# Reshaping a minibinder against a YdhG-like protein

The target is a YdhG-like domain-containing protein from Bacteroidota.

Target sequence: MNNRHQWRFNVSQRLMEPGTKAFLEFVRKILIPLPGVTEKMCYNTPAFYVNKKIFCRLREDCETFVVQSIERDKWMEAAPLIFYITDHYLNTDYILVDLKTVSPDDLKSLLLTAWRNRAPKKLLEGYERLTQ

Starting minibinder: SKEEAKEALKKAAEEALKSGKLSEEEIKEAEELLEILEENEEASEQLVDAYMDIIEGAKNKEEKKEGLKDLIGMMDISQKLTKIIVSNLIELQ

This is the structural model for those sequences.
């Protein structure tokens, strides 16, 4: 088995793990009902888009979520073992979230904020009317 | 078309490999992207759809560049490779 097949095999196996499926089901329960949200693979793992703009993605380790966050410094200051970046994300507004340790409330807050940040204004106005 | 968009993504990664600017690890990252585009039909079609959505929805070149940075920047690859791929995709437009 060459390195390319082994690499694909390892990611595919991690995606099938019961823990990963449970995290994705939790994320889908939060995000799919939101206006304009679709799920598509980005690279080799699931990602979520609002009106064609990506705002979060499962990382290849299947234990970390990449989320758009303009307030990422506050999250990283509060809990750096849960919320962090690597060098790739330094010049982005993306934050990494450890799915094993993040509270469900914190994850939901991050995901909803990312959706709001990347959603078109007209879509957000419609959503606010329905929730009021 | 989807075929043209897939070819553009492949060509952008191939040009990055030919550039002579990539480290050994960055070469592996670009080769992995090409492998997905060639061998994983479901993942490649969904990535191509996301790419096409950006290109078709953007009003101008700057919006195309920003959208591509957002998409490619979600991948866990080097910032240098990200910039090269985005630049190559813009040139193919």

All structures here are predicted, and every verdict on binding is computed from them rather than measured.

## 1. M75G and D76G

The first mutant, M75G with D76G, is predicted to be beneficial and becomes the running best. Binder Met75 gives up its packing against target Cys42 and Tyr43. Removing binder Asp76 ends both a salt bridge to target Arg59 and a close approach to the like-charged Glu60. The binder shifts, and its Glu29 and Ala43 gain hydrogen bonds to target His88 and Asn44, respectively. The glycines may allow a better seating.

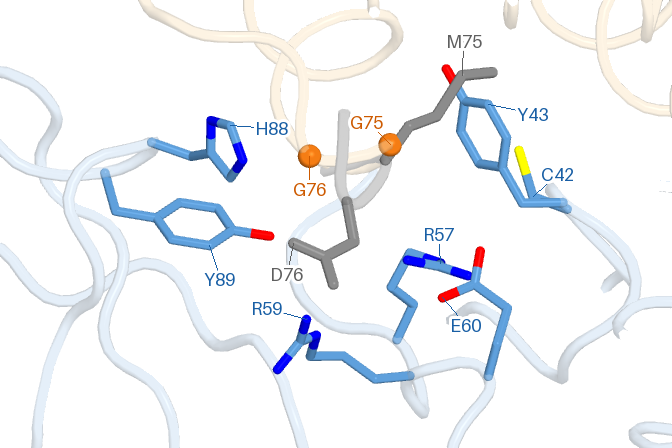
M75G and D76G, with old side chains gray, new ones orange, and target residues including Tyr43, Arg59 and Glu60 blue. In every panel, a dashed line is a polar contact in that particular model; some don't hold up in repeat predictions, and the text doesn't count them.

## 2. M74S and G76H

Adding M74S and G76H gives a far poorer predicted binder, with no reliable placement on the target. Binder Met74 normally nestles among target Ile54, Phe55, Cys56, Arg57, Val66 and Tyr94. Serine probably cannot fill this largely hydrophobic site, though the histidine may also interfere.

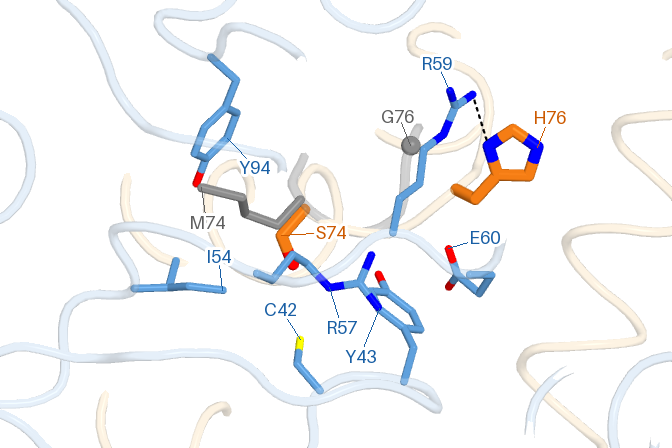
M74S and G76H near target Ile54, Arg57 and Tyr94.

## 3. E63D and G67S

E63D plus G67S makes a better predicted binder, and both changes carry forward. Neither old residue holds a lasting contact. Now binder Asp63 forms a salt bridge with target Lys53, which binder Ser67 also grazes. Both polar groups plausibly suit the lysine, but their contributions cannot be separated.

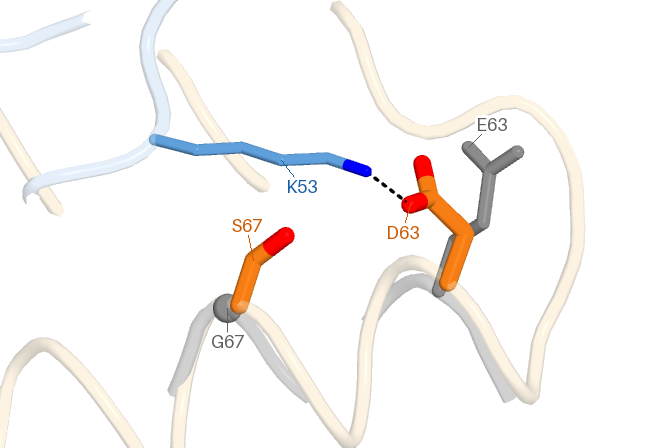
E63D and G67S beside target Lys53.

## 4. E39N and Q46S

Together, E39N and Q46S are predicted to be strongly deleterious. Binder Ser46 keeps glutamine's hydrogen bonds to the backbone of target Tyr43 and Asn44, but loses the Cys42 packing and the bond to Asn44's side chain. It may simply be too short. Binder position 39 also loses a faint contact with target His5.

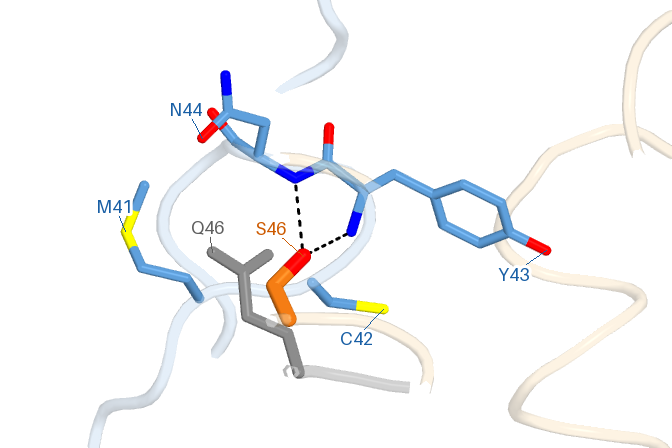
Q46S against target Met41 through Asn44.

## 5. D70V and Q79H

The D70V, Q79H mutant is a poorer predicted binder than the running best. Binder Val70 rests against target Ile54 and Tyr94, but cannot reproduce aspartate's hydrogen bond to Tyr94 or salt bridge to Arg118. Binder His79 loses glutamine's bond to the backbone of target Asn91. The new packing apparently fails to repay these polar losses.

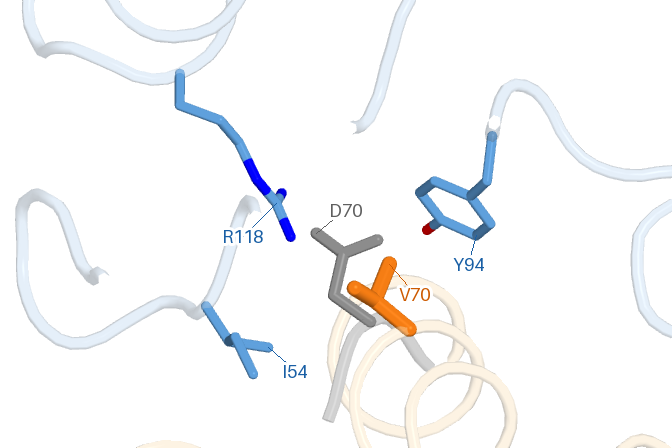
D70V with target Ile54, Tyr94 and Arg118.

## 6. E42Q and D63E

Pairing E42Q with D63E is predicted to be neutral, so neither is kept. Binder position 42 stays marginal, while binder Glu63 touches target Lys53 without the salt bridge. That bridge therefore seems dispensable, and may not explain the gain in mutant 3.

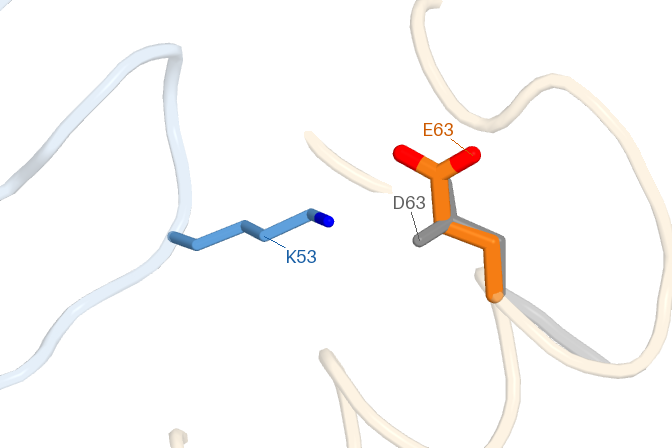
D63E beside target Lys53.

## 7. N40D and M74E

N40D combined with M74E is predicted to be highly deleterious, and no convincing complex emerges. Putting a charge into the hydrophobic site of binder Met74 is likely costly. N40D could also disturb the binder's hydrogen bond to target Asn44.

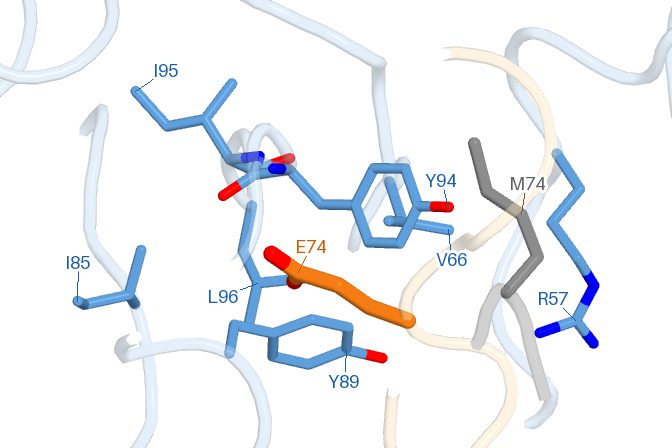
M74E overlaid on the earlier pose, near target Arg57, Val66 and Tyr94.

## 8. E32D and S78L

With E32D and S78L, the design is a much poorer predicted binder, and its position becomes uncertain. In the running best, binder Glu32 has no persistent partner and binder Ser78 only brushes target His88, so the contacts do not explain this result.

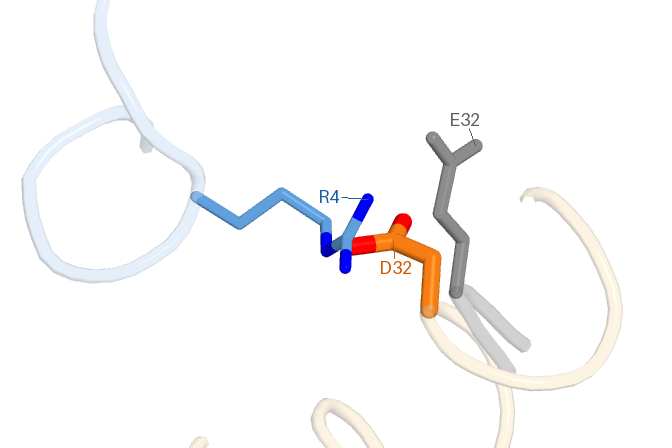
E32D overlaid on the earlier pose, near target Arg4.

## 9. E32Q and S67W

The prediction for E32Q with S67W is strongly deleterious. Contacts at both positions stay minimal, yet the binder moves, and its Glu29 lets go of target His88. The bulky tryptophan may force a different seating, although the change at position 32 cannot be excluded.

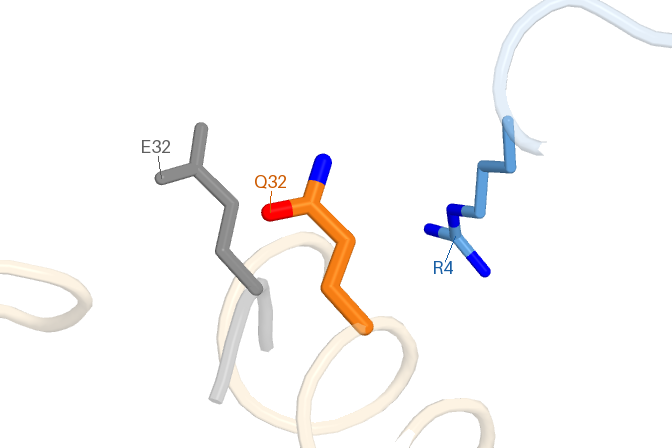
E32Q near target Arg4.

## 10. E39T and Q46N

E39T and Q46N yield a far poorer predicted binder. Binder Asn46 retains an amide but loses target Cys42 and the hydrogen bonds to Asn44, again suggesting that reach matters. However, this mutant and mutant 4 both also replace binder Glu39, so position 46 cannot take all the blame with certainty.

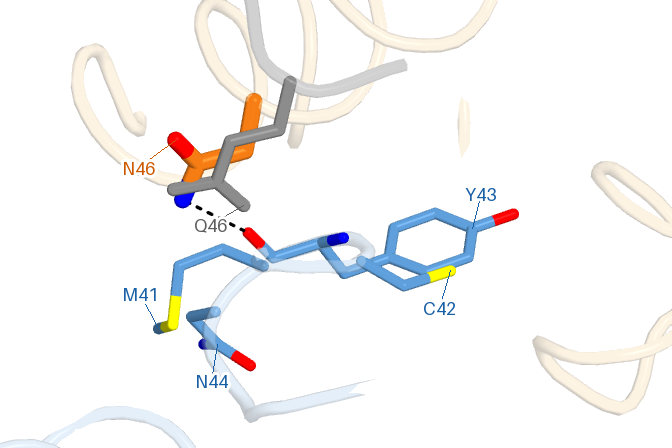
Q46N against target Met41 through Asn44.

## 11. I36A and S67E

Combining I36A with S67E is predicted to be very deleterious, leaving no dependable binding mode. Alanine may remove the light hydrophobic contact of binder Ile36 with target Trp7 and Tyr43. Glutamate at binder position 67 complements target Lys53 in charge, but might be too large.

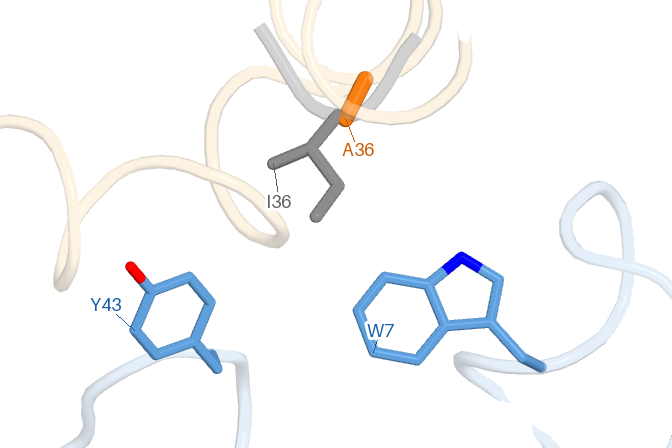
I36A overlaid on the earlier pose, with target Trp7 and Tyr43.

## 12. D63G and S67R

The mutant carrying D63G and S67R is a much poorer predicted binder. Both positions lose contact with target Lys53, and the binder shifts, separating its Glu29 from target His88. Arginine could repel the lysine, while glycine could loosen the binder's fourth helix.

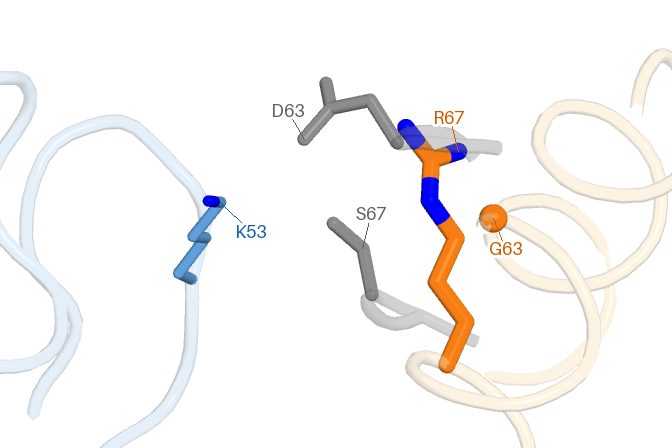
D63G and S67R near target Lys53.

## 13. E25K and Q46E

E25K alongside Q46E is predicted to be neutral, and the running best stands. Binder Lys25 still leans on target His88, with its hydrogen bond moving to the Asp87 backbone. Binder Glu46 matches glutamine's length and preserves the packing on target Met41 and Cys42, plus the backbone bonds. The bond to target Asn44's side chain disappears, suggesting that it matters less than overall fit.

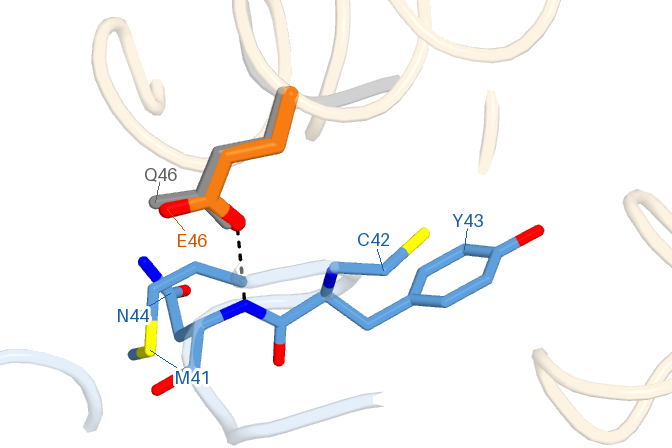
Q46E against target Met41 through Asn44.

## 14. L47R and D70E

Introducing L47R and D70E is predicted to be severely deleterious, and the binder cannot be placed with confidence. Arginine brings charge to where binder Leu47 meets the ring of target Tyr43. Glutamate keeps the charge of binder Asp70, but its extra length may misalign it with target Tyr94 and Arg118.

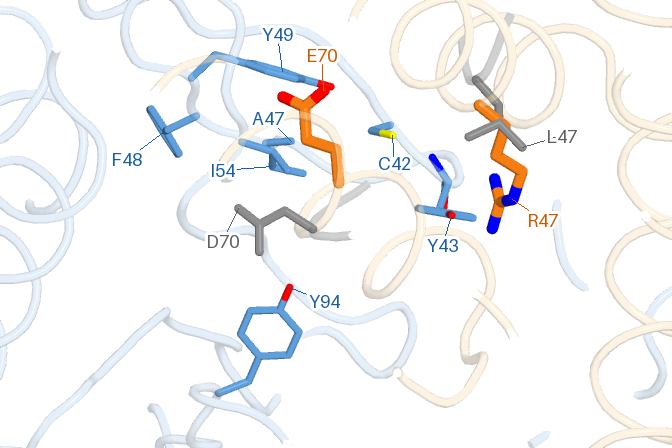
L47R and D70E overlaid on the earlier pose, near target Tyr43, Tyr49 and Tyr94.

## 15. Q46Y and D70W

Q46Y and D70W produce a far poorer predicted binder with no trustworthy pose. Large rings replace binder Gln46 and Asp70, probably disrupting their hydrogen bonds around target Asn44 and Tyr94. Tryptophan also cannot form the salt bridge to target Arg118.

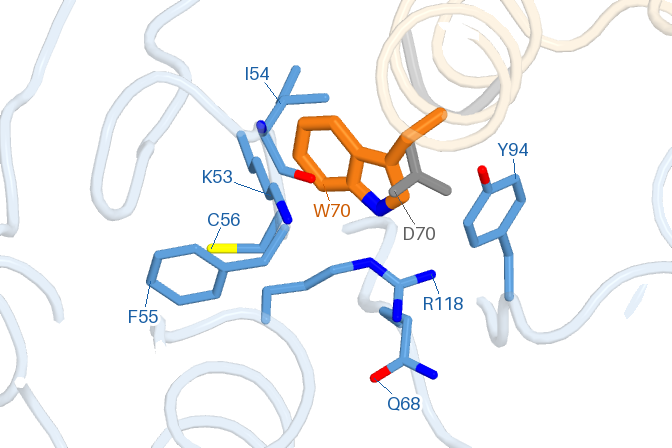
D70W overlaid on the earlier pose, near target Ile54, Tyr94 and Arg118.

## 16. D70R and Q79T

For D70R with Q79T, the predicted effect is strongly deleterious, with no well-defined complex. Reversing the charge at binder position 70 likely turns attraction to target Arg118 into repulsion. The shorter binder Thr79 may also fall short of target Asn91.

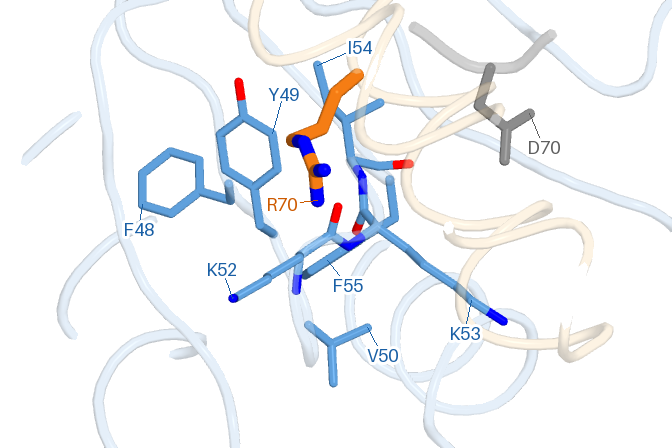
D70R overlaid on the earlier pose, near target Lys52, Lys53 and Ile54.

## 17. E29Y and G75E

Making E29Y and G75E results in a much poorer predicted binder whose docking is unclear. Tyrosine may break the hydrogen bond between binder Glu29 and target His88. Glutamate adds bulk and charge where binder Gly75 skims target Tyr43 and Arg57, possibly obstructing a close approach.

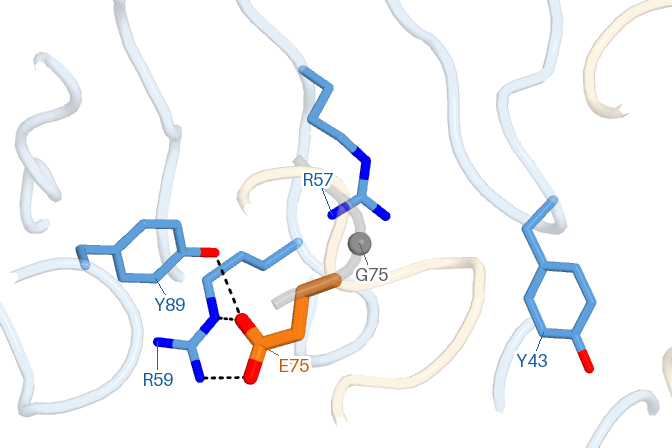
G75E among target Tyr43, Arg57, Arg59 and Tyr89.

## 18. E25F and Q79K

E25F with Q79K is predicted to be beneficial, giving a new running best. Binder Phe25 gives up a hydrogen bond but lies against both target Asp87 and His88, a surface that may suit a flat ring. Binder Lys79 keeps only its packing on target Asn91. Elsewhere, binder Glu35, Asn40 and Ala43 gain packing on target His5, Phe9 and Tyr43, respectively. Either change could be responsible.

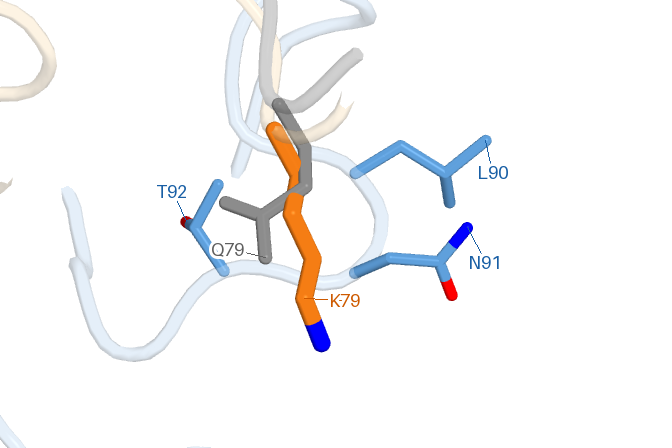
Q79K beside target Leu90, Asn91 and Thr92.

## What this target wants from a binder

The overall best is mutant 18, which carries E25F, E63D, G67S, M75G, D76G and Q79K and is a far better predicted binder than the start.

Final sequence: SKEEAKEALKKAAEEALKSGKLSEFEIKEAEELLEILEENEEASEQLVDAYMDIIEGAKNKEDKKESLKDLIGMGGISKKLTKIIVSNLIELQ

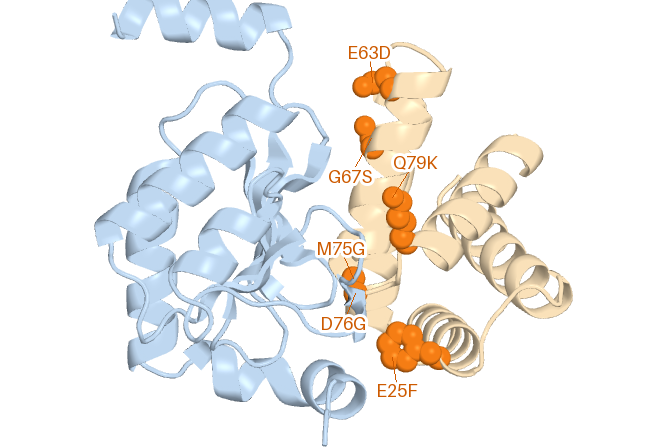
The final complex, with the target pale blue, the binder pale orange and the changed side chains as orange spheres.

Every mutant pairs two changes, so preferences at single positions are inferences. At the center of the interface, the predictions favor a hydrophobic Met74 on the binder, fitted against the target's strands. They also favor a short acid, binder Asp70, facing target Tyr94 and Arg118, and a polar side chain of glutamine's length at binder position 46 to engage target Met41 through Asn44. Binder Ile36 and Leu47 supply nonpolar contact with target Tyr43.

Around this core, the predictions favor small binder residues: serine at 67 and glycines at 75 and 76, whose backbones end up hydrogen bonded to the target. Target His88 is served by binder Glu29 and Phe25, the latter favored together with Lys79. Binder position 63 appears to accept either acid.

The predictions argue against small polar or charged replacements for binder Met74, replacing Asp70, shortening Gln46 or making it aromatic, putting charge at 47, and adding bulk at 67, 75 or 76.